Side-chain replacements in a minibinder against the Tf2-11 polyprotein

The target was the Transposon Tf2-11 polyprotein from Sesamum, or possibly one domain of it.

Target sequence: MVTDPVLALPDMSKPFVVETDASDFALGGVLMQDGHPVAFESRKLKDVERRYSVHEKELLAVVHYLRLWRYYLLGSPFVVKTDNTAVSHFMTQPKLTSRQTRWQELLSEFHFVLEYRAGSSNHVADALSRMRT

Starting binder sequence: MSWIEASAEKMMETMKKSDKEEFEFFLRFVARTIGKEDAKEFVKILRKYLKKYDPEKYEEVKDVLDEVEKELNQ

In silico complex, binder last:
Amino acid sequence: MVTDPVLALPDMSKPFVVETDASDFALGGVLMQDGHPVAFESRKLKDVERRYSVHEKELLAVVHYLRLWRYYLLGSPFVVKTDNTAVSHFMTQPKLTSRQTRWQELLSEFHFVLEYRAGSSNHVADALSRMRT
Amino acid sequence: MSWIEASAEKMMETMKKSDKEEFEFFLRFVARTIGKEDAKEFVKILRKYLKKYDPEKYEEVKDVLDEVEKELNQ
Repeated sequence: MVTDPVLALPDMSKPFVVETDASDFALGGVLMQDGHPVAFESRKLKDVERRYSVHEKELLAVVHYLRLWRYYLLGSPFVVKTDNTAVSHFMTQPKLTSRQTRWQELLSEFHFVLEYRAGSSNHVADALSRMRT
Repeated sequence: MSWIEASAEKMMETMKKSDKEEFEFFLRFVARTIGKEDAKEFVKILRKYLKKYDPEKYEEVKDVLDEVEKELNQ
């Protein structure tokens, strides 16, 4: 059997959590369920992506991993954990660049709640109100 | 096989061609994600797998493994 190691079998009836992060040179993502990983992945930033701002790199990480794990994430609410407020700010901006508009369109297919590692529950409440509409 | 053992094997595969900075970033990210106690076991198993299956990578990153393990034990 030619396979990557299986972390844990996913249960499609239970919620997922996506945790993401970005550095100056790479993205990281973990797909979690029941308190442990189902999948994780890392990739290097492309040359153009390394020139993005810190906030844009964090947004890219979210966009990348939601696209990567779309099969698991479409159709049910899930949680996205990040340690940056850029996603919340991005979702409320009145004016976006062409790139940000494309990212907003991709993210609009998903129903998720934002949770921030800085311990702020205020951002969770904001994301929940979006999902209910 | 435990999910921690499977995770360590996947980490080794994912990072096979990584440089040291990329390895450190992802190791710290995974450790933070799975939590302190599980991360201690993860690092132990990852070190064992690297020593056995990719000793060149182990020599490149052993100081990173040592530093992360020290932080987890604080």

All structures and effects on binding described here were predicted by computer, and none was measured.

The first mutant carried the binder replacements A6->Q and T33->K. A6 had grazed target L7, while T33 lay against target E19, V30 and M32. The mutant ranked lower than the starting design, which remained the template. Q6 packed against target L7, and K33 formed salt bridges with target E19 and D83 but left V30 and M32. A long, charged side chain may have suited this partly hydrophobic spot poorly.

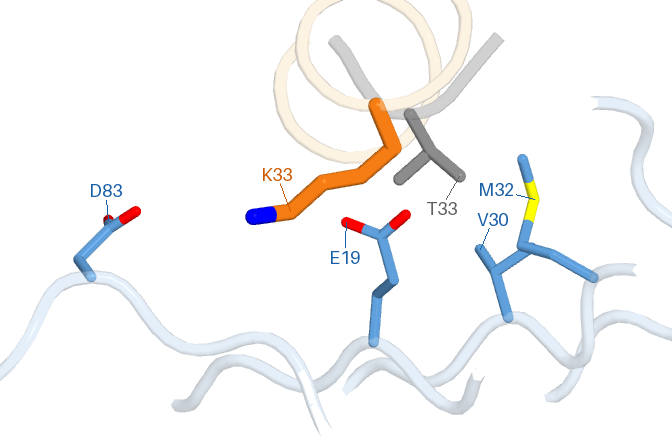
T33->K beside target E19, V30, M32 and D83, with the old side chain gray, the new one orange and target residues blue. In every panel, a dashed line is a polar contact in that particular model; the text follows the consensus of the predictions, so the two can differ.

The next mutant combined E21->D and F25->L. Binder E21 had touched target F25, and the binder's own F25 had spread across target D21 to S23 and F25 to G28. By the model, the mutant was far less likely to bind. It could not be placed reliably on the target. Losing the broad aromatic ring was a plausible cause, though the shorter acid may have contributed.

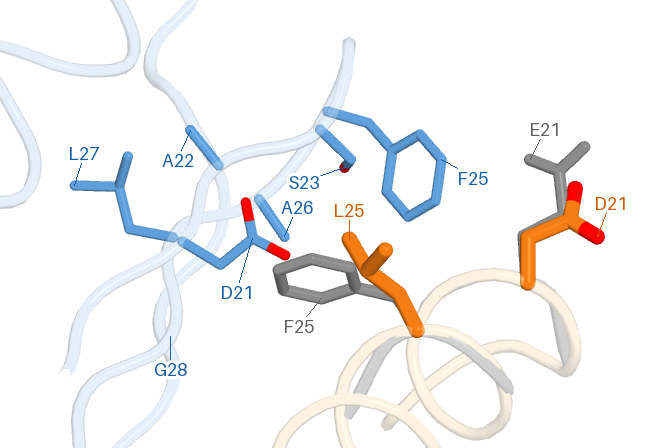
F25->L and E21->D laid onto the template's pose, with target D21 to S23 and F25 to G28.

T33->A was then paired with E56->K. T33 had rested on target E19, V30 and M32, whereas E56, in the binder's fourth helix, had no lasting contact with the target. This mutant ranked higher and became the template. A33 only brushed the same residues, and K56 stayed out of the interface. A small residue at 33 might have eased crowding, but the contacts did not show which replacement mattered.

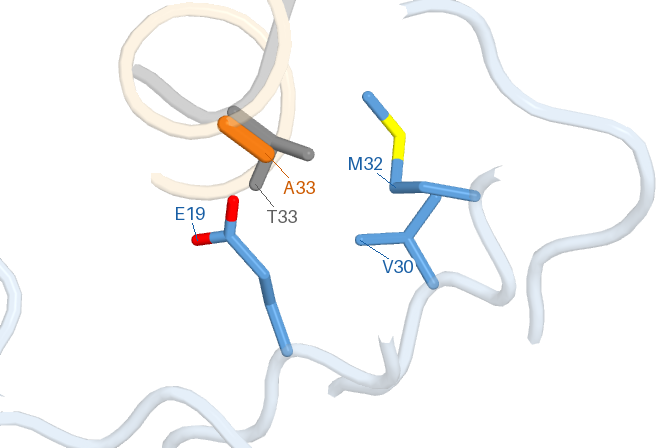
T33->A with target E19, V30 and M32.

The replacements E9->D and F25->S altered a glutamate that touched target P5 and the ring that covered much of target D21 to G28. Predicted affinity was lower. D9 lost its contact and S25 only skimmed target S23, so the likely cost was the surface left uncovered, especially beneath the former ring.

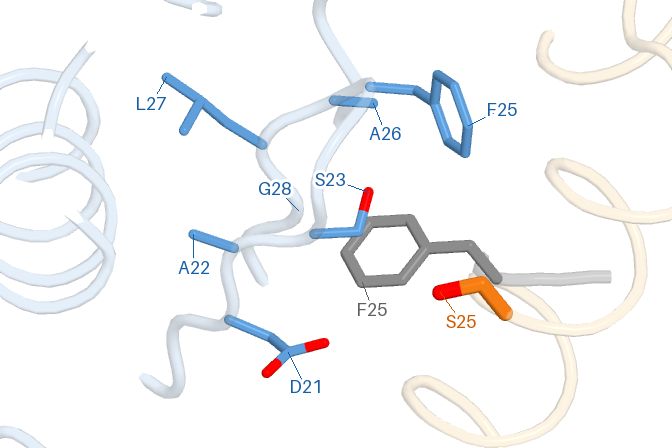
F25->S with target D21 to S23 and F25 to G28.

Another mutant joined E9->M with D19->S. E9 had lain against target P5, and D19, in a binder loop, had just reached target K44. The pair was predicted to be harmless but brought no gain, and the template was kept. M9 still met target P5, while S19 had no steady partner. Neither acidic group seemed essential in this template.

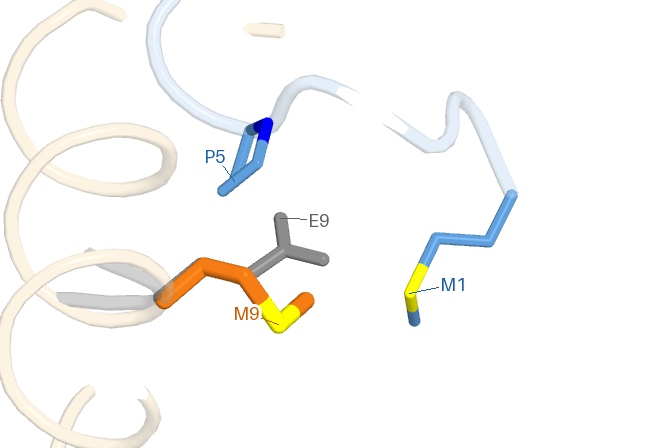
E9->M with target M1 and P5.

Next came T14->Q and E22->I. T14 had lightly touched target F40 and S42, and E22 had packed against target F25 and K44, forming a salt bridge with the lysine. Predicted affinity was higher, and both replacements were carried forward. Q14 lay against target F40 and hydrogen-bonded to its backbone, I22 kept the packing without the salt bridge, and binder V30 now met target F40. Glutamine's longer reach and isoleucine's nonpolar surface could each have helped.

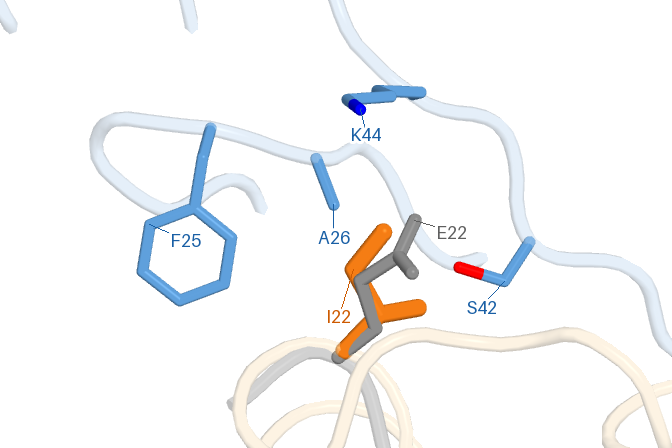
E22->I with target F25, A26, S42 and K44.

On this template, A6->L was tried with R32->S. A6 had made glancing contact with target L7, and R32 had a salt bridge to target D21. The mutant ranked about the same and was not adopted. L6 settled against target L7, while S32 lost touch with the target. Either both contacts mattered little, or the gain offset the loss.

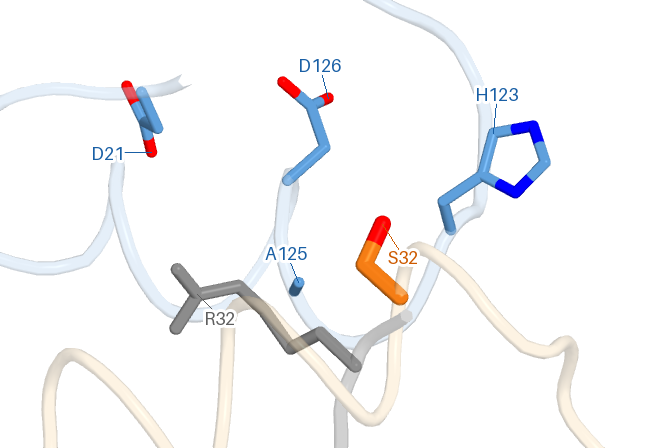
R32->S with target D21, H123, A125 and D126.

F25->Q and F29->Y changed neighboring rings on the binder's second helix. F25 had covered much of target D21 to G28, and F29 had lain across target E19 to D21 and G28 to V30. The pair was predicted to be very harmful, and no dependable bound structure emerged. Both replacements brought polar groups to a surface where they may have been buried without partners.

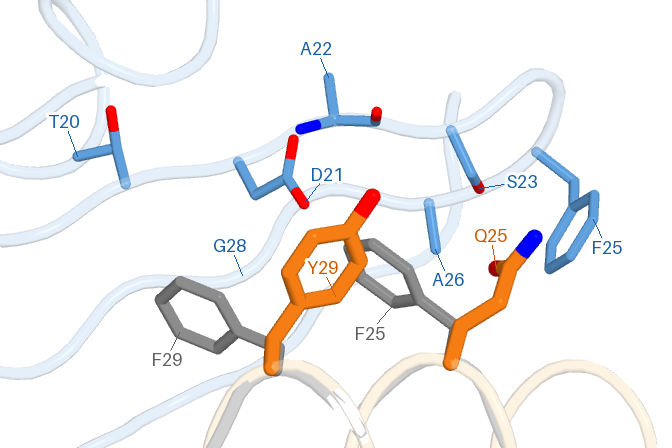
F29->Y and F25->Q laid onto the template's pose, with target T20 to S23, F25, A26 and G28.

The following mutant contained S7->K and F26->L. S7 had touched target F40, and F26 had rested on target G28 and F40 to S42. It ranked far lower. The binder shifted, with K7 meeting target L7 and V38 and hydrogen-bonding to the L7 backbone. L26 retained only target S42, and binder K10 lost target F40. A smaller residue at 26, a bulkier one at 7, or both probably upset the fit around target F40.

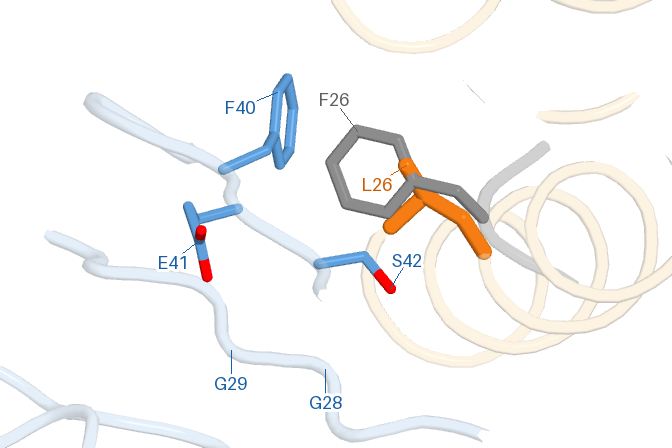
F26->L with target G28, G29 and F40 to S42.

M11->H was combined with E21->M. M11 had packed against target F40, and E21 against target F25. Predicted affinity was much lower. Both new residues kept those partners, and H11 added a hydrogen bond to the backbone of target F40, but binder Q14 no longer packed there. Histidine may have competed with the glutamine, although the contacts hardly explained so large a drop.

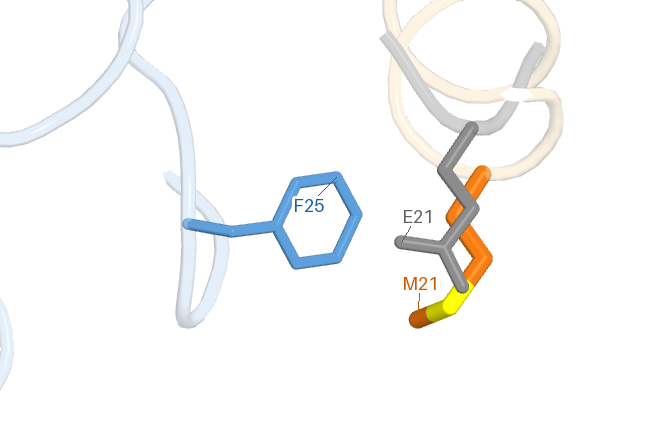
E21->M with target F25.

Tyrosines were introduced by E21->Y and F26->Y. E21 had leaned on target F25, and F26 on target G28 and F40 to S42. The model rated this mutant far less likely to bind. Y21 kept its partner. Y26 hydrogen-bonded to the backbone of target E41 but left G28, and binder V30 parted from target F40. The added hydroxyl may have displaced the ring, though a cost at position 21 could not be excluded.

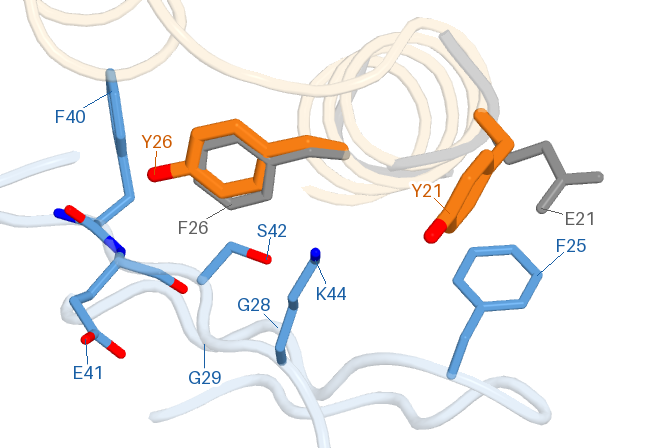
F26->Y and E21->Y with target F25, G28, G29, F40 to S42 and K44.

E21->Y was also tested with W3->N. W3 had lain on target H36 and P37, and E21 beside target F25. This mutant ranked far below the template. Y21 still touched target F25, but N3 only grazed target A8, H36 and P37, and the binder moved. The large indole may have anchored the first helix, although its effect was not separated from that of Y21.

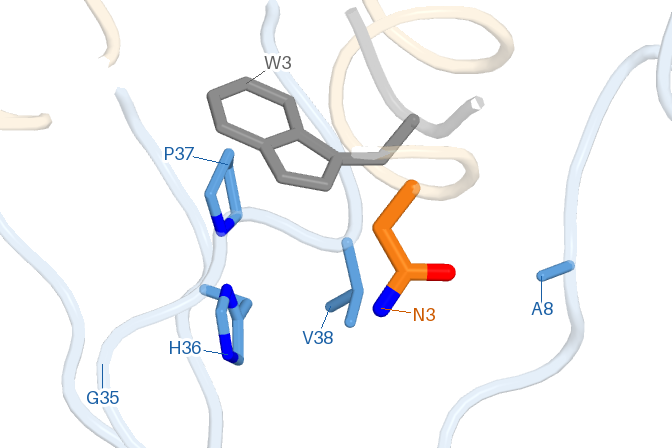
W3->N with target A8 and G35 to V38.

K10->I and Q14->Y both fell in the binder's first helix. K10 had touched target P5, L7 and F40, while Q14 had packed against F40 and bonded to its backbone. Together they were predicted to be strongly harmful. I10 kept the lysine's partners, but Y14 turned to target P5, E41 and S42, bonding to the S42 backbone. Binder S7 gained target L7, and binder V30 lost target F40. The bulky tyrosine may have loosened the packing around F40.

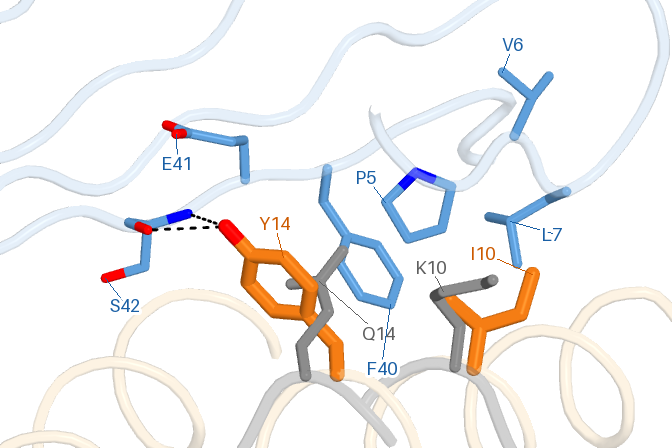
K10->I and Q14->Y with target P5 to L7 and F40 to S42.

I22->H and F29->L were made together. I22 had touched target F25 and K44, and F29 had spanned target E19 to D21 and G28 to V30. The pair was predicted to be helpful, and the mutant became the template. H22 hydrogen-bonded to target S42 and lay along S42 to K44. L29 kept all the ring's partners except target T20, while binder A33 and I34 gained packing on target E19 and M32, respectively. The new bond, a closer seating of the helix, or both could have been responsible.

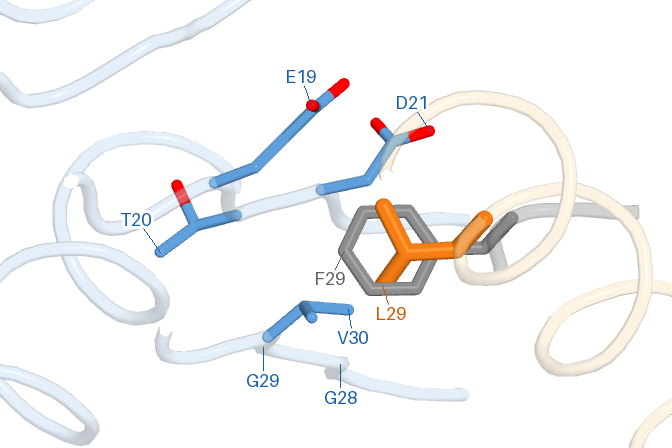
F29->L with target E19 to D21 and G28 to V30.

Q14->N was then coupled with A33->K. Q14 had engaged target F40, and A33 had sat against target E19 and V30. The mutant ranked much lower. N14 bonded to the backbone of target S42 instead of F40. K33 made a salt bridge with target E19, but binder L29 lost target E19, G29 and V30. Lysine may have wedged the helix away, while asparagine was perhaps too short to do glutamine's job.

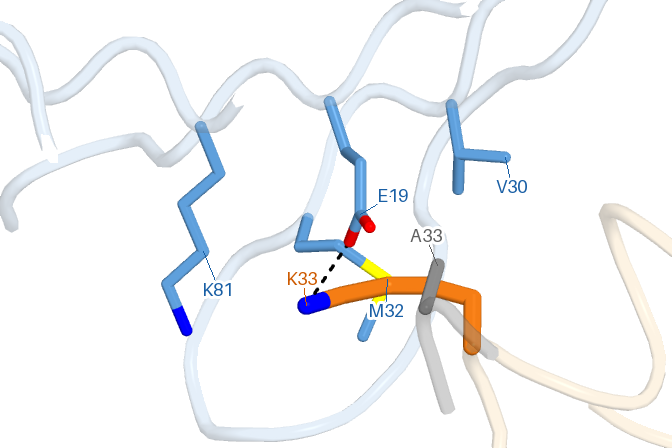
A33->K with target E19, V30, M32 and K81.

A further mutant held W3->N and D19->W. W3 had covered target H36 and P37, and in this template D19 formed a salt bridge with target K44. Binding was far less likely, by the model. No reliable placement was found, so there were no new contacts to read. Loss of the W3 packing was again a plausible cause, possibly compounded by the missing salt bridge.

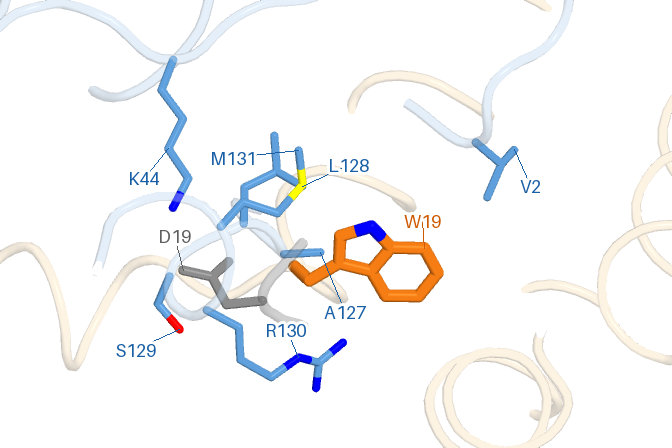
D19->W with target V2, K44 and A127 to M131.

M11->I was tried alongside L29->V. M11 had rested on target F40, and L29 on target E19, D21 and G28 to V30. Predicted affinity was essentially unchanged, and the template stayed. I11 kept target F40, while V29 touched only target G28. Binder R32 lost a salt bridge to target E19 but packed against D21, and binder I34 left target M32. Position 29 apparently tolerated a smaller nonpolar residue.

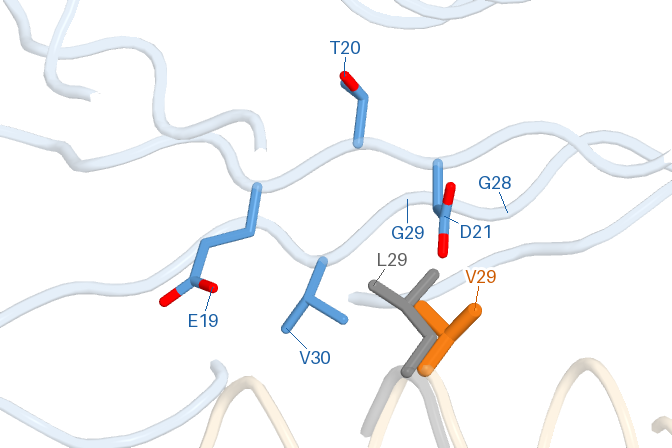
L29->V with target E19 to D21 and G28 to V30.

The best design thus carried T14->Q, E22->H, F29->L, T33->A and E56->K. It ranked far higher than the start, and its interface was predicted with confidence.

Final binder sequence: MSWIEASAEKMMEQMKKSDKEHFEFFLRLVARAIGKEDAKEFVKILRKYLKKYDPKKYEEVKDVLDEVEKELNQ

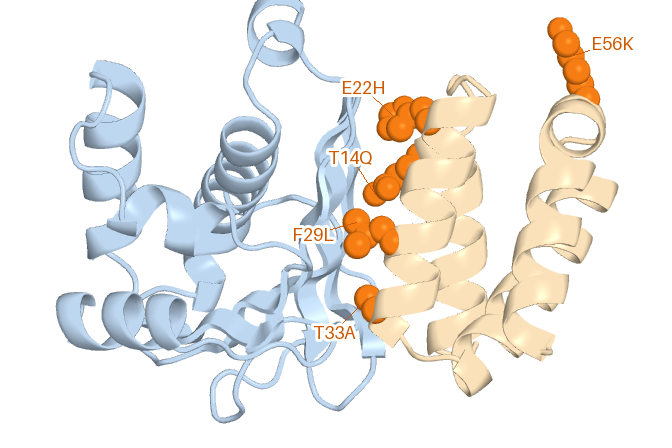
The final complex, with the target pale blue, the binder pale orange and side chains that differ from the start as orange spheres.

Because replacements came in pairs, the preferences of single positions remained inferences. The predictions favored a binder with aromatic anchors on two helices: W3 on target H36 and P37, F25 over the target stretch from D21 to G28, and F26 on target F40 to S42. Around target F40, they favored a small residue at binder position 7, a nonpolar one at 11 and a glutamine at 14 to reach the backbone. On the second helix, they favored histidine at 22 to bond with target S42, an aliphatic residue at 29 over target G28, and alanine at 33 beside target E19 and V30. Binder positions 6, 9 and 32 appeared more permissive.

The predictions argued against shrinking the binder's anchors or making them more polar, against lysine at 33, and against trading the packing around target F40 for a new hydrogen bond. They also favored leaving binder E21 alone, since every mutant that replaced it ranked far lower, though always in company with another suspect replacement.